Scientist: A histidine on a helix of the target, a DUF982 domain-containing protein from Rhizobium, meets both chains of this antibody Fv. Numbering runs sequentially along each chain.

The target is: MLVHRWKKPLVLGDRRIRIVVGSPEEAMNWLIHEPNQTSDKWRRAWQACRAAIDGRMAAEDARSAVQLAVER

The starting design is: VH: EVQLVESGGGLVKPGGSLRLSCAASGFDISETWMNWVRQAPGKGLEWVGRIFAKFFEEPTDYAAPVKGRFTISRDDSKNTLYLQMNSLKSEDTAVYYCTTDIRDDDDDEYRDYWGQGTLVTVSS VL: QSVLTQPPSVSGAPGQRVTISCTGSSSNIGGAYQYYWYQQLPGTAPKLIIYGDNNRPSGVPDRFSASKSGPSASLAITGLQAEDEADYYCQSGGFSPSMPLVFGTGTKVTVL

Predicted starting complex, target first:
């Protein structure tokens, strides 16, 4: 199943590493490599991406959840 | 330092059962995903299944050839991952690795961690 | 039938460029997902050399690079060296039951 691409991708990572993420599924691949996967922000982002892939949430709303999870 | 050590491999007859362990140190396995990957002698890598961090509602996922026969679990108090293998077939003969790929908190680098592997042989 | 097909072997002389293709056998794999590449030296566990399509972990030489297009991905090794002789696997897939994690069939790189 192909997942809808976001209209504008996110650029994730820090000062040394930049990863362009253009869909909920690509975001899940980034999130799964976080060293702590039990925080509230992480869980909300993951669940939003999962919902978008399942058709229960708009892909653009999942983008917003991921963006909030990576902001400091 | 992160270390993963598999154990529990051995010789088993078709239809038998075996439980593999993966003892982890240097990080908390309940906070990240973990995978089992196998490699038949002289063959390529094959993903077997995964377990997600604690608090997932659907915590495990399996490759089609092993679904219904293999079960992944975790004992958080022992920091140890398990693979319960039932109804074993000759096709399950392989070296079994536990592994994960995560970013390191200290230097923000992606790192993969693999154990040394444990051999399971299914033979009459 | 989610399979990532790689050529069984490729070879090159020292200093040359070799490429390894990785192609999905199903329309459901490859295009929507990121690719990872692993190197496996003889007698050792695999090691990640490319993540998130074209990022290198620290310590991986910049002569390793990758790209993707739709259901296909490619690993390139430039300036081929004897130490690059190994088996290489692509990996892709996702987190739904219909699109699990899948390793490619593997490619042996031989340095002539």
């Amino acid at each position: 199943m192909l997942v809808h691409r976001w209209k504008k991708p996110l650029v994730l990572g820090d000062r040394r590493i930049r990863i362009v993420v253009g869909s909920p599924e690509e975001a899940m691949n980034w999130l799964i490599h976080e060293p702590n996967q039990t925080s509230d922000k992480w869980r909300r982002a993951w669940q939003a991406c999962r919902a978008a892939i399942d058709g229960r949430m708009a892909a653009e709303d999942a983008r917003s959840a991921v963006q909030l999870a990576v902001e400091r | 330092e992160v270390q993963l050590v598999e154990s529990g491999g051995g010789l088993v007859k078709p239809g038998g059962s075996l439980r593999l362990s993966c003892a982890a140190s240097g990080f908390d396995i309940s906070e990240t995903w973990m995978n089992w990957v196998r490699q038949a002698p002289g063959k390529g890598l094959e993903w077997v299944g995964r377990i997600f961090a604690k608090f997932f509602e659907e915590p495990t996922d399996y490759a089609a050839p092993v679904k219904g026969r293999f079960t992944i679990s975790r004992d958080d108090s022992k920091n140890t991952l398990y693979l319960q293998m039932n109804s074993l077939k000759s096709e399950d003969t392989a070296v079994y690795y536990c592994t994960t790929d995560i970013r390191d908190d200290d230097d923000d680098e992606y790192r993969d961690y693999w154990g040394q592997g444990t051999l399971v042989t299914v033979s009459s | 039938q989610s399979v990532l097909t790689q050529p069984p072997s490729v070879s090159g002389a020292p200093g040359q460029r070799v490429t390894i293709s990785c192609t999905g056998s199903s329309s459901n794999i490859g295009g929507a997902y990121q690719y990872y590449w692993y190197q496996q030296l003889p007698g050792t566990a695999p090691k990640l050399i490319i993540y998130g399509d074209n990022n290198r972990p620290s310590g991986v030489p910049d002569r390793f690079s990758a790209s993707k297009s739709g259901p296909s991905a490619s690993l390139a090794i430039t300036g081929l060296q004897a130490e690059d002789e190994a088996d290489y696997y692509c990996q892709s897939g996702g987190f739904s039951p219909s699109m699990p994690l899948v390793f490619g069939t593997g490619t042996k790189v031989t340095v002539l």

What kind of evidence do we have?

Colleague: All structures and binding effects are computed, and none has been checked by experiment. That histidine is His33, flanked in the target by Ile32 and Glu34.

Scientist: What does VL tyrosine 36 to isoleucine do, in CDR-L1?

Colleague: Predicted affinity is lower. The tyrosine rests against the target's His33, while the variant has no reliable pose. A shorter, branched side chain may not reach the histidine.

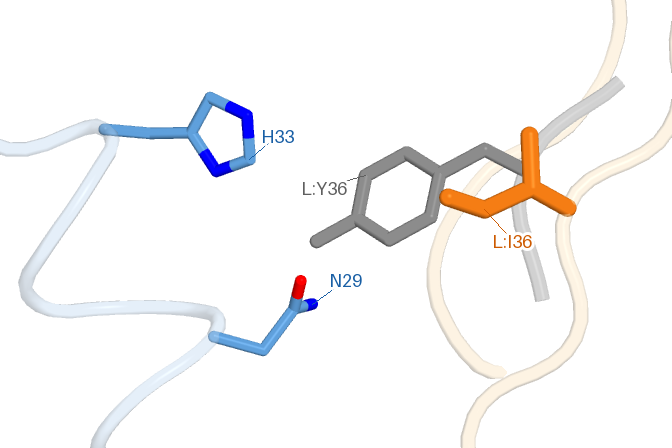
VL tyrosine 36 to isoleucine near target Asn29 and His33, with the old side chain gray, the new one orange and target residues blue. The close-ups each come from a single predicted structure, whose polar contacts are dashed; a bond that most other predictions lack is treated as absent in the text.

Scientist: And VL glycine 94 to alanine, in CDR-L3?

Colleague: It underperforms in silico. The glycine only grazes the target's Glu25, and the alanine variant cannot be placed confidently. That faint contact doesn't explain the loss.

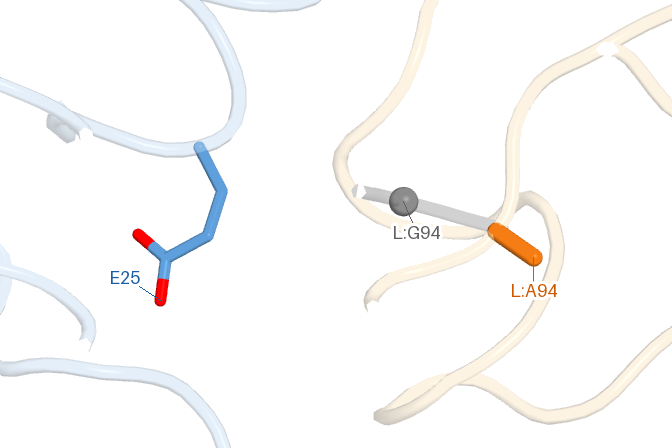
VL glycine 94 to alanine beside target Glu25.

Scientist: How about VH alanine 53 to leucine, in CDR-H2?

Colleague: The modelled interaction gets weaker. Alanine sits against the target's Gln37. The leucine variant's pose is uncertain, but the space may suit only a small side chain.

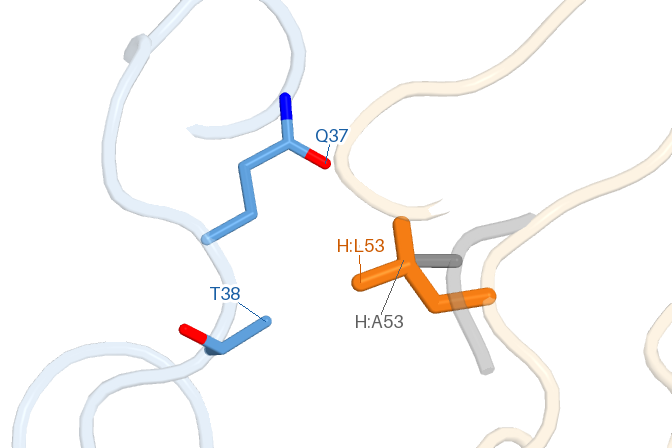
VH alanine 53 to leucine near target Gln37 and Thr38.

Scientist: In CDR-H3, what about VH aspartate 107 to serine?

Colleague: That is predicted to destabilize the complex, and no dependable pose emerges. The aspartate just brushes the target's Arg16, though its negative charge could still be useful near that arginine.

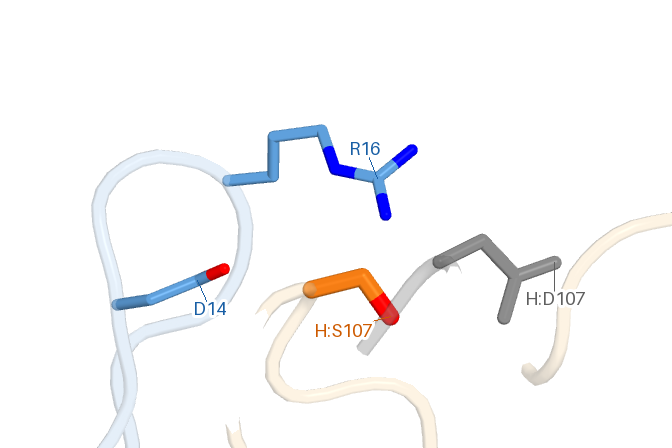
VH aspartate 107 to serine, overlaid on the earlier design's pose, near target Asp14 and Arg16.

Scientist: In the same loop, VH arginine 103 to asparagine?

Colleague: Predicted binding is weaker. The arginine lies against the target's Trp30, forms a salt bridge with Glu34, and hydrogen-bonds backbone to backbone with His33. The variant's placement is unclear, but asparagine has neither the reach nor the charge for that bridge.

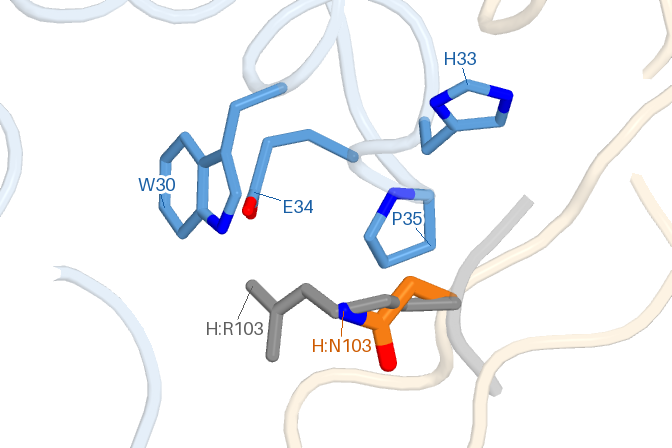
VH arginine 103 to asparagine, overlaid on the earlier design's pose, near target Trp30, His33, Glu34 and Pro35.

Scientist: What comes of VH tyrosine 110 to valine, also in CDR-H3?

Colleague: It lowers predicted affinity and leaves the pose unresolved. The tyrosine ring touches the target's Ile19 and His33, and valine is probably too small to span them.

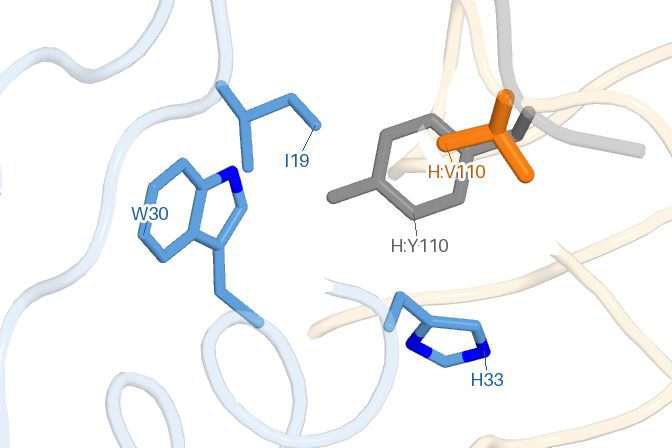
VH tyrosine 110 to valine near target Ile19, Trp30 and His33.

Scientist: And VH aspartate 101 to tyrosine, at the start of that loop?

Colleague: This variant underperforms the current lead in silico. The aspartate lightly touches the target's Ile32 and His33. A large ring might crowd them, though there is no trustworthy pose to show it.

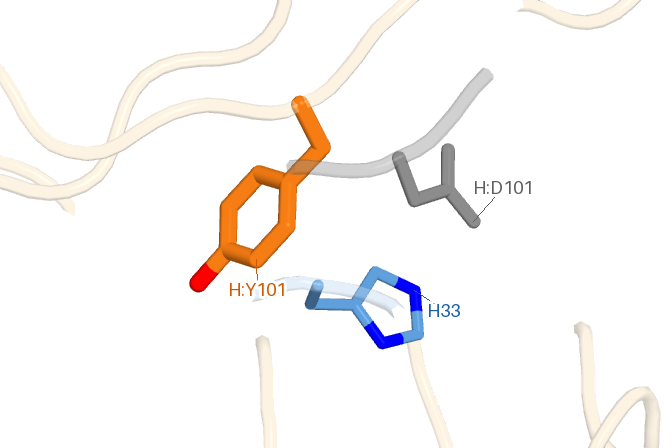
VH aspartate 101 to tyrosine beside target His33.

Scientist: Back in CDR-H2, VH phenylalanine 56 to tryptophan?

Colleague: The modelled interaction weakens, with no convincing pose. Phenylalanine nestles against the target's Trp42 and Trp46, and the larger indole may fit that aromatic patch poorly.

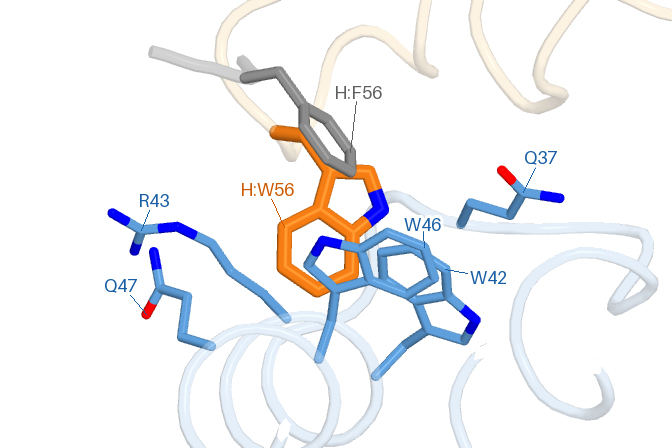
VH phenylalanine 56 to tryptophan, overlaid on the earlier design's pose, near target Gln37, Trp42, Arg43, Trp46 and Gln47.

Scientist: What does VL glycine 93 to glutamate do, in CDR-L3?

Colleague: Predicted binding is about the same. Glycine hardly reaches the target's Asn29, whereas glutamate lies against it and hydrogen-bonds to His33. VL Tyr36 also gains a hydrogen bond to His33, while VH Lys54 loses the target's Thr38. The cost of burying a charge may offset the gains. The starting design remains the current lead.

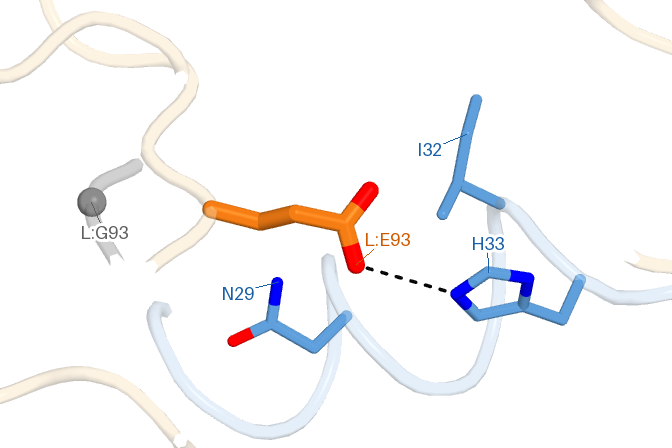
VL glycine 93 to glutamate near target Asn29, Ile32 and His33.

Scientist: And VH arginine 103 to lysine?

Colleague: It is predicted to destabilize the complex. As with asparagine, the pose is uncertain. Lysine keeps the charge, so arginine's flat guanidinium group may be what suits the target's Trp30 and Glu34.

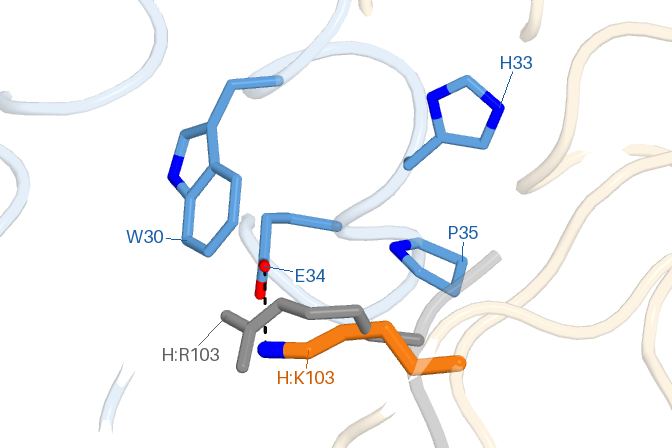
VH arginine 103 to lysine near target Trp30, His33, Glu34 and Pro35.

Scientist: In CDR-H1, VH tryptophan 33 to tyrosine?

Colleague: Predicted affinity drops. The tryptophan covers the target's Ile32 and hydrogen-bonds to that residue's backbone, while its own backbone bonds to Gln37. The variant has no reliable placement; tyrosine perhaps cannot reproduce the indole's shape and donor position.

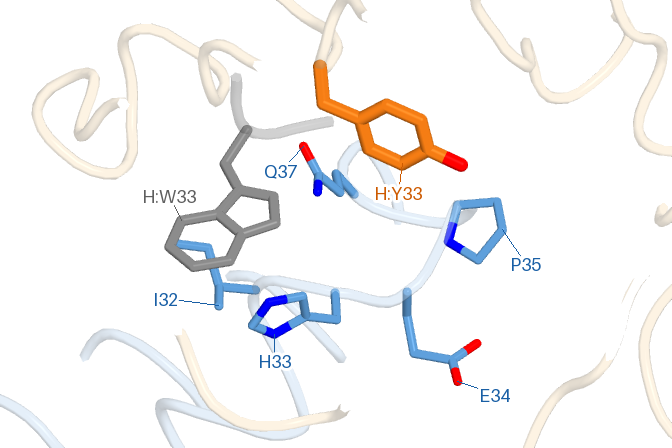
VH tryptophan 33 to tyrosine near target Ile32, His33, Glu34, Pro35 and Gln37.

Scientist: How does VH aspartate 108 to tyrosine fare, in CDR-H3?

Colleague: Predicted binding is stronger, and this becomes the current lead. The aspartate sits near the target's Asp14, a like charge. Tyrosine instead lies against Gly13, Asp14, Ile17 and Trp30 and hydrogen-bonds to Arg72, so it plausibly both relieves repulsion and fills space.

Elsewhere, VL Gln34 and Asn55 gain hydrogen bonds to the target's backbone at Val20 and Arg18, respectively. VH Trp33 loses its bond to Gln37, and VH Lys54 its contact with Thr38.

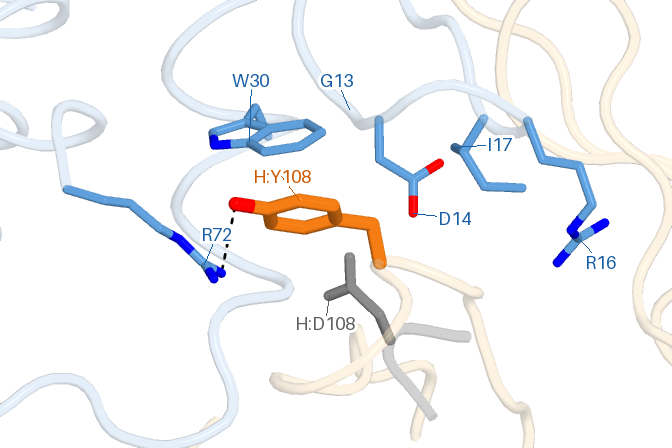
VH aspartate 108 to tyrosine near target Gly13, Asp14, Arg16, Ile17, Trp30 and Arg72.

Scientist: On that lead, what about VH alanine 53 to aspartate?

Colleague: The modelled interaction gets much weaker, and the pose is undetermined. Both leucine and aspartate may be too large beside the target's Gln37, and aspartate adds a charge that could be costly to bury.

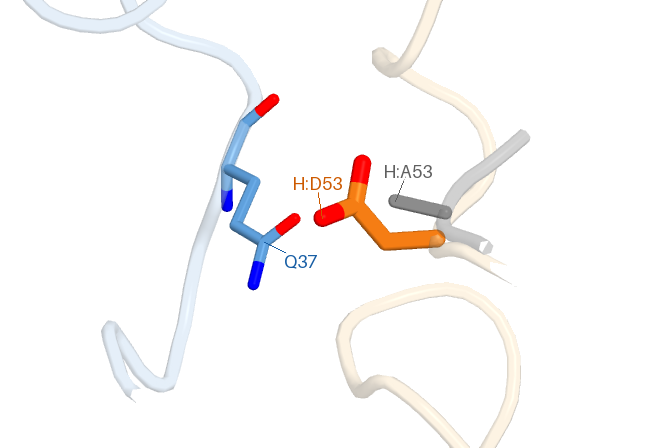
VH alanine 53 to aspartate, overlaid on the earlier design's pose, beside target Gln37.

Scientist: And VH aspartate 107 to tryptophan?

Colleague: It underperforms in silico. In the current lead the aspartate skims the target's Asp14 and Ile17; tryptophan merely skims Arg16 and Ile17. VH Glu109 loses its salt bridge to Arg16, VH Tyr110 its contact with Ile19, and VL Gln34 its bond to Val20. Since serine also falls short, the aspartate may help position the loop.

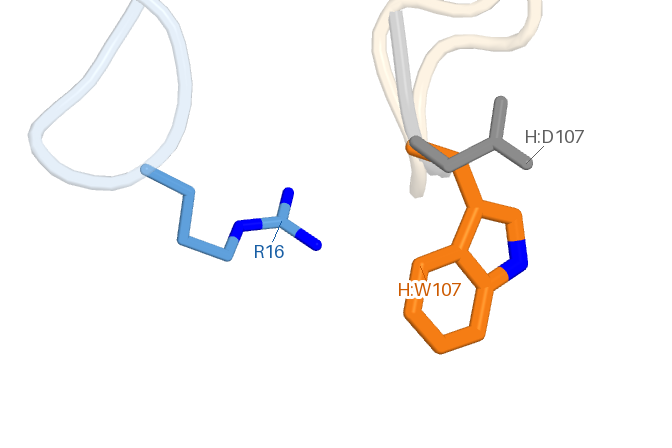
VH aspartate 107 to tryptophan near target Arg16, with the old binder overlaid on the new pose.

Scientist: What happens with VL glycine 93 to phenylalanine?

Colleague: Predicted affinity is much higher, so this becomes the current lead, keeping VH Tyr108. The ring lies against the target's Asn29, which glycine scarcely touches. Glutamate also reaches Asn29, without benefit on the earlier lead, so uncharged bulk may be what helps. That contact alone hardly explains so large a gain.

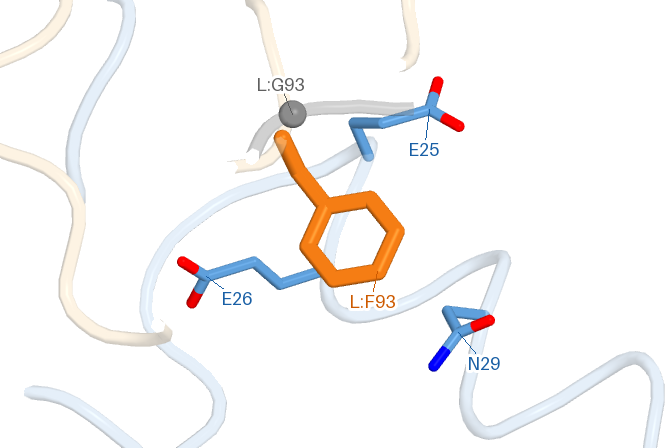
VL glycine 93 to phenylalanine near target Glu25, Glu26 and Asn29, with the old binder overlaid on the new pose.

Scientist: In CDR-L1, VL alanine 32 to valine?

Colleague: The modelled interaction is essentially unchanged, and the current lead stays. Alanine grazes the target's Glu26, while valine rests on Glu25. VH Phe56 trades the target's Trp42 for Gln37, and VH Glu57 gains a salt bridge to Arg43. These shifts appear to balance out.

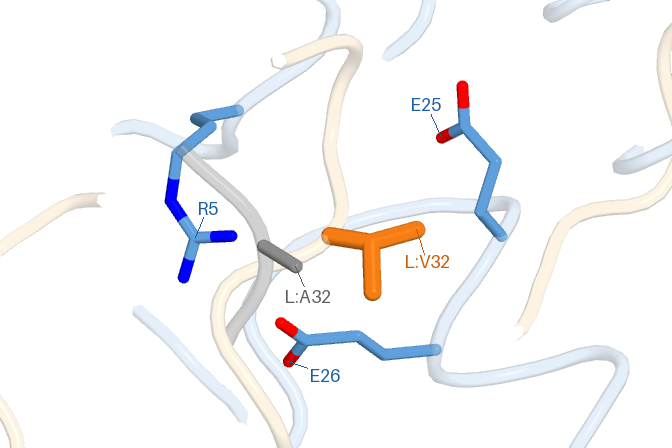
VL alanine 32 to valine near target Arg5, Glu25 and Glu26, with the old binder overlaid on the new pose.

Scientist: And VH isoleucine 102 to phenylalanine, in CDR-H3?

Colleague: It is predicted to destabilize the complex severely. Isoleucine only brushes the target's His33 in the current lead, and phenylalanine presses on His33 and Pro35. But VH Arg103 loses its packing on His33, VH Tyr108 on Ile17, and VH Tyr110 on Ile19. The ring seems to displace its own loop.

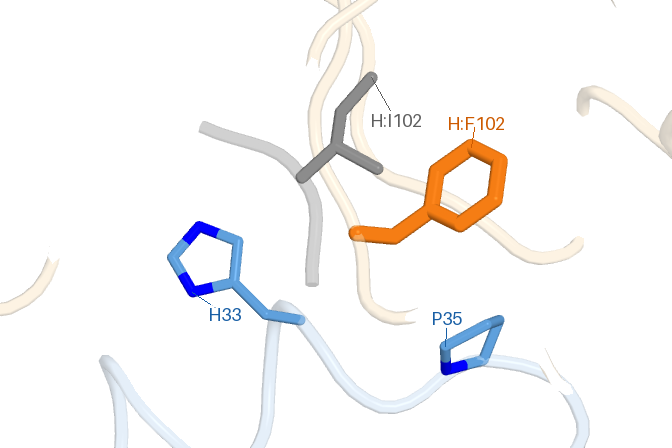
VH isoleucine 102 to phenylalanine near target His33 and Pro35.

Scientist: Which design is best overall?

Colleague: The one carrying VH aspartate 108 to tyrosine and VL glycine 93 to phenylalanine. Its predicted binding is far stronger than the starting design's, with a moderately confident interface.

Its sequence is: VH: EVQLVESGGGLVKPGGSLRLSCAASGFDISETWMNWVRQAPGKGLEWVGRIFAKFFEEPTDYAAPVKGRFTISRDDSKNTLYLQMNSLKSEDTAVYYCTTDIRDDDDYEYRDYWGQGTLVTVSS VL: QSVLTQPPSVSGAPGQRVTISCTGSSSNIGGAYQYYWYQQLPGTAPKLIIYGDNNRPSGVPDRFSASKSGPSASLAITGLQAEDEADYYCQSFGFSPSMPLVFGTGTKVTVL

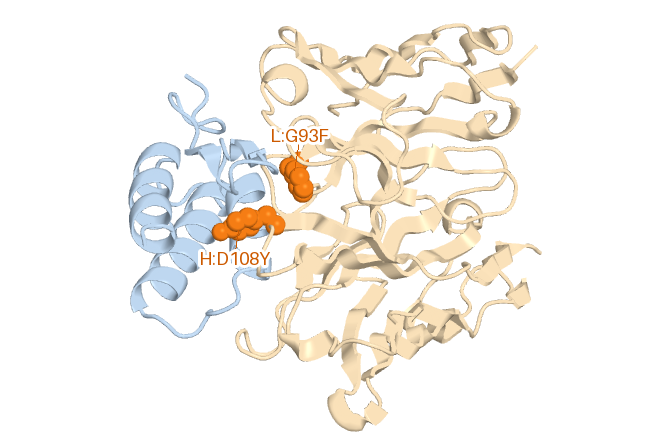
The final complex, with the target pale blue, the binder pale orange and side chains that differ from the start as orange spheres.

Scientist: So what does this target want from a binder?

Colleague: The predictions favor an uncharged aromatic at VH 108, against the target's Asp14, Ile17 and Trp30, and another at VL 93, against Asn29. They favor keeping VH Arg103 for Trp30 and Glu34, VH Tyr110 for Ile19 and His33, VH Trp33 for Ile32, and VH Phe56 for Trp42 and Trp46. In the final model, VH Asp101 hydrogen-bonds to His33, VL Tyr36 hydrogen-bonds to Asn29, and VH Glu109 pairs with Arg16.

They disfavor a negative charge at VH 108, extra bulk at VH 53, 101 and 102 or VL 94, and replacing VH Asp107. Even similar substitutes fall short at VH 33, 56 and 103. In these models, a new ring helps where it adds contact without dislodging CDR-H3.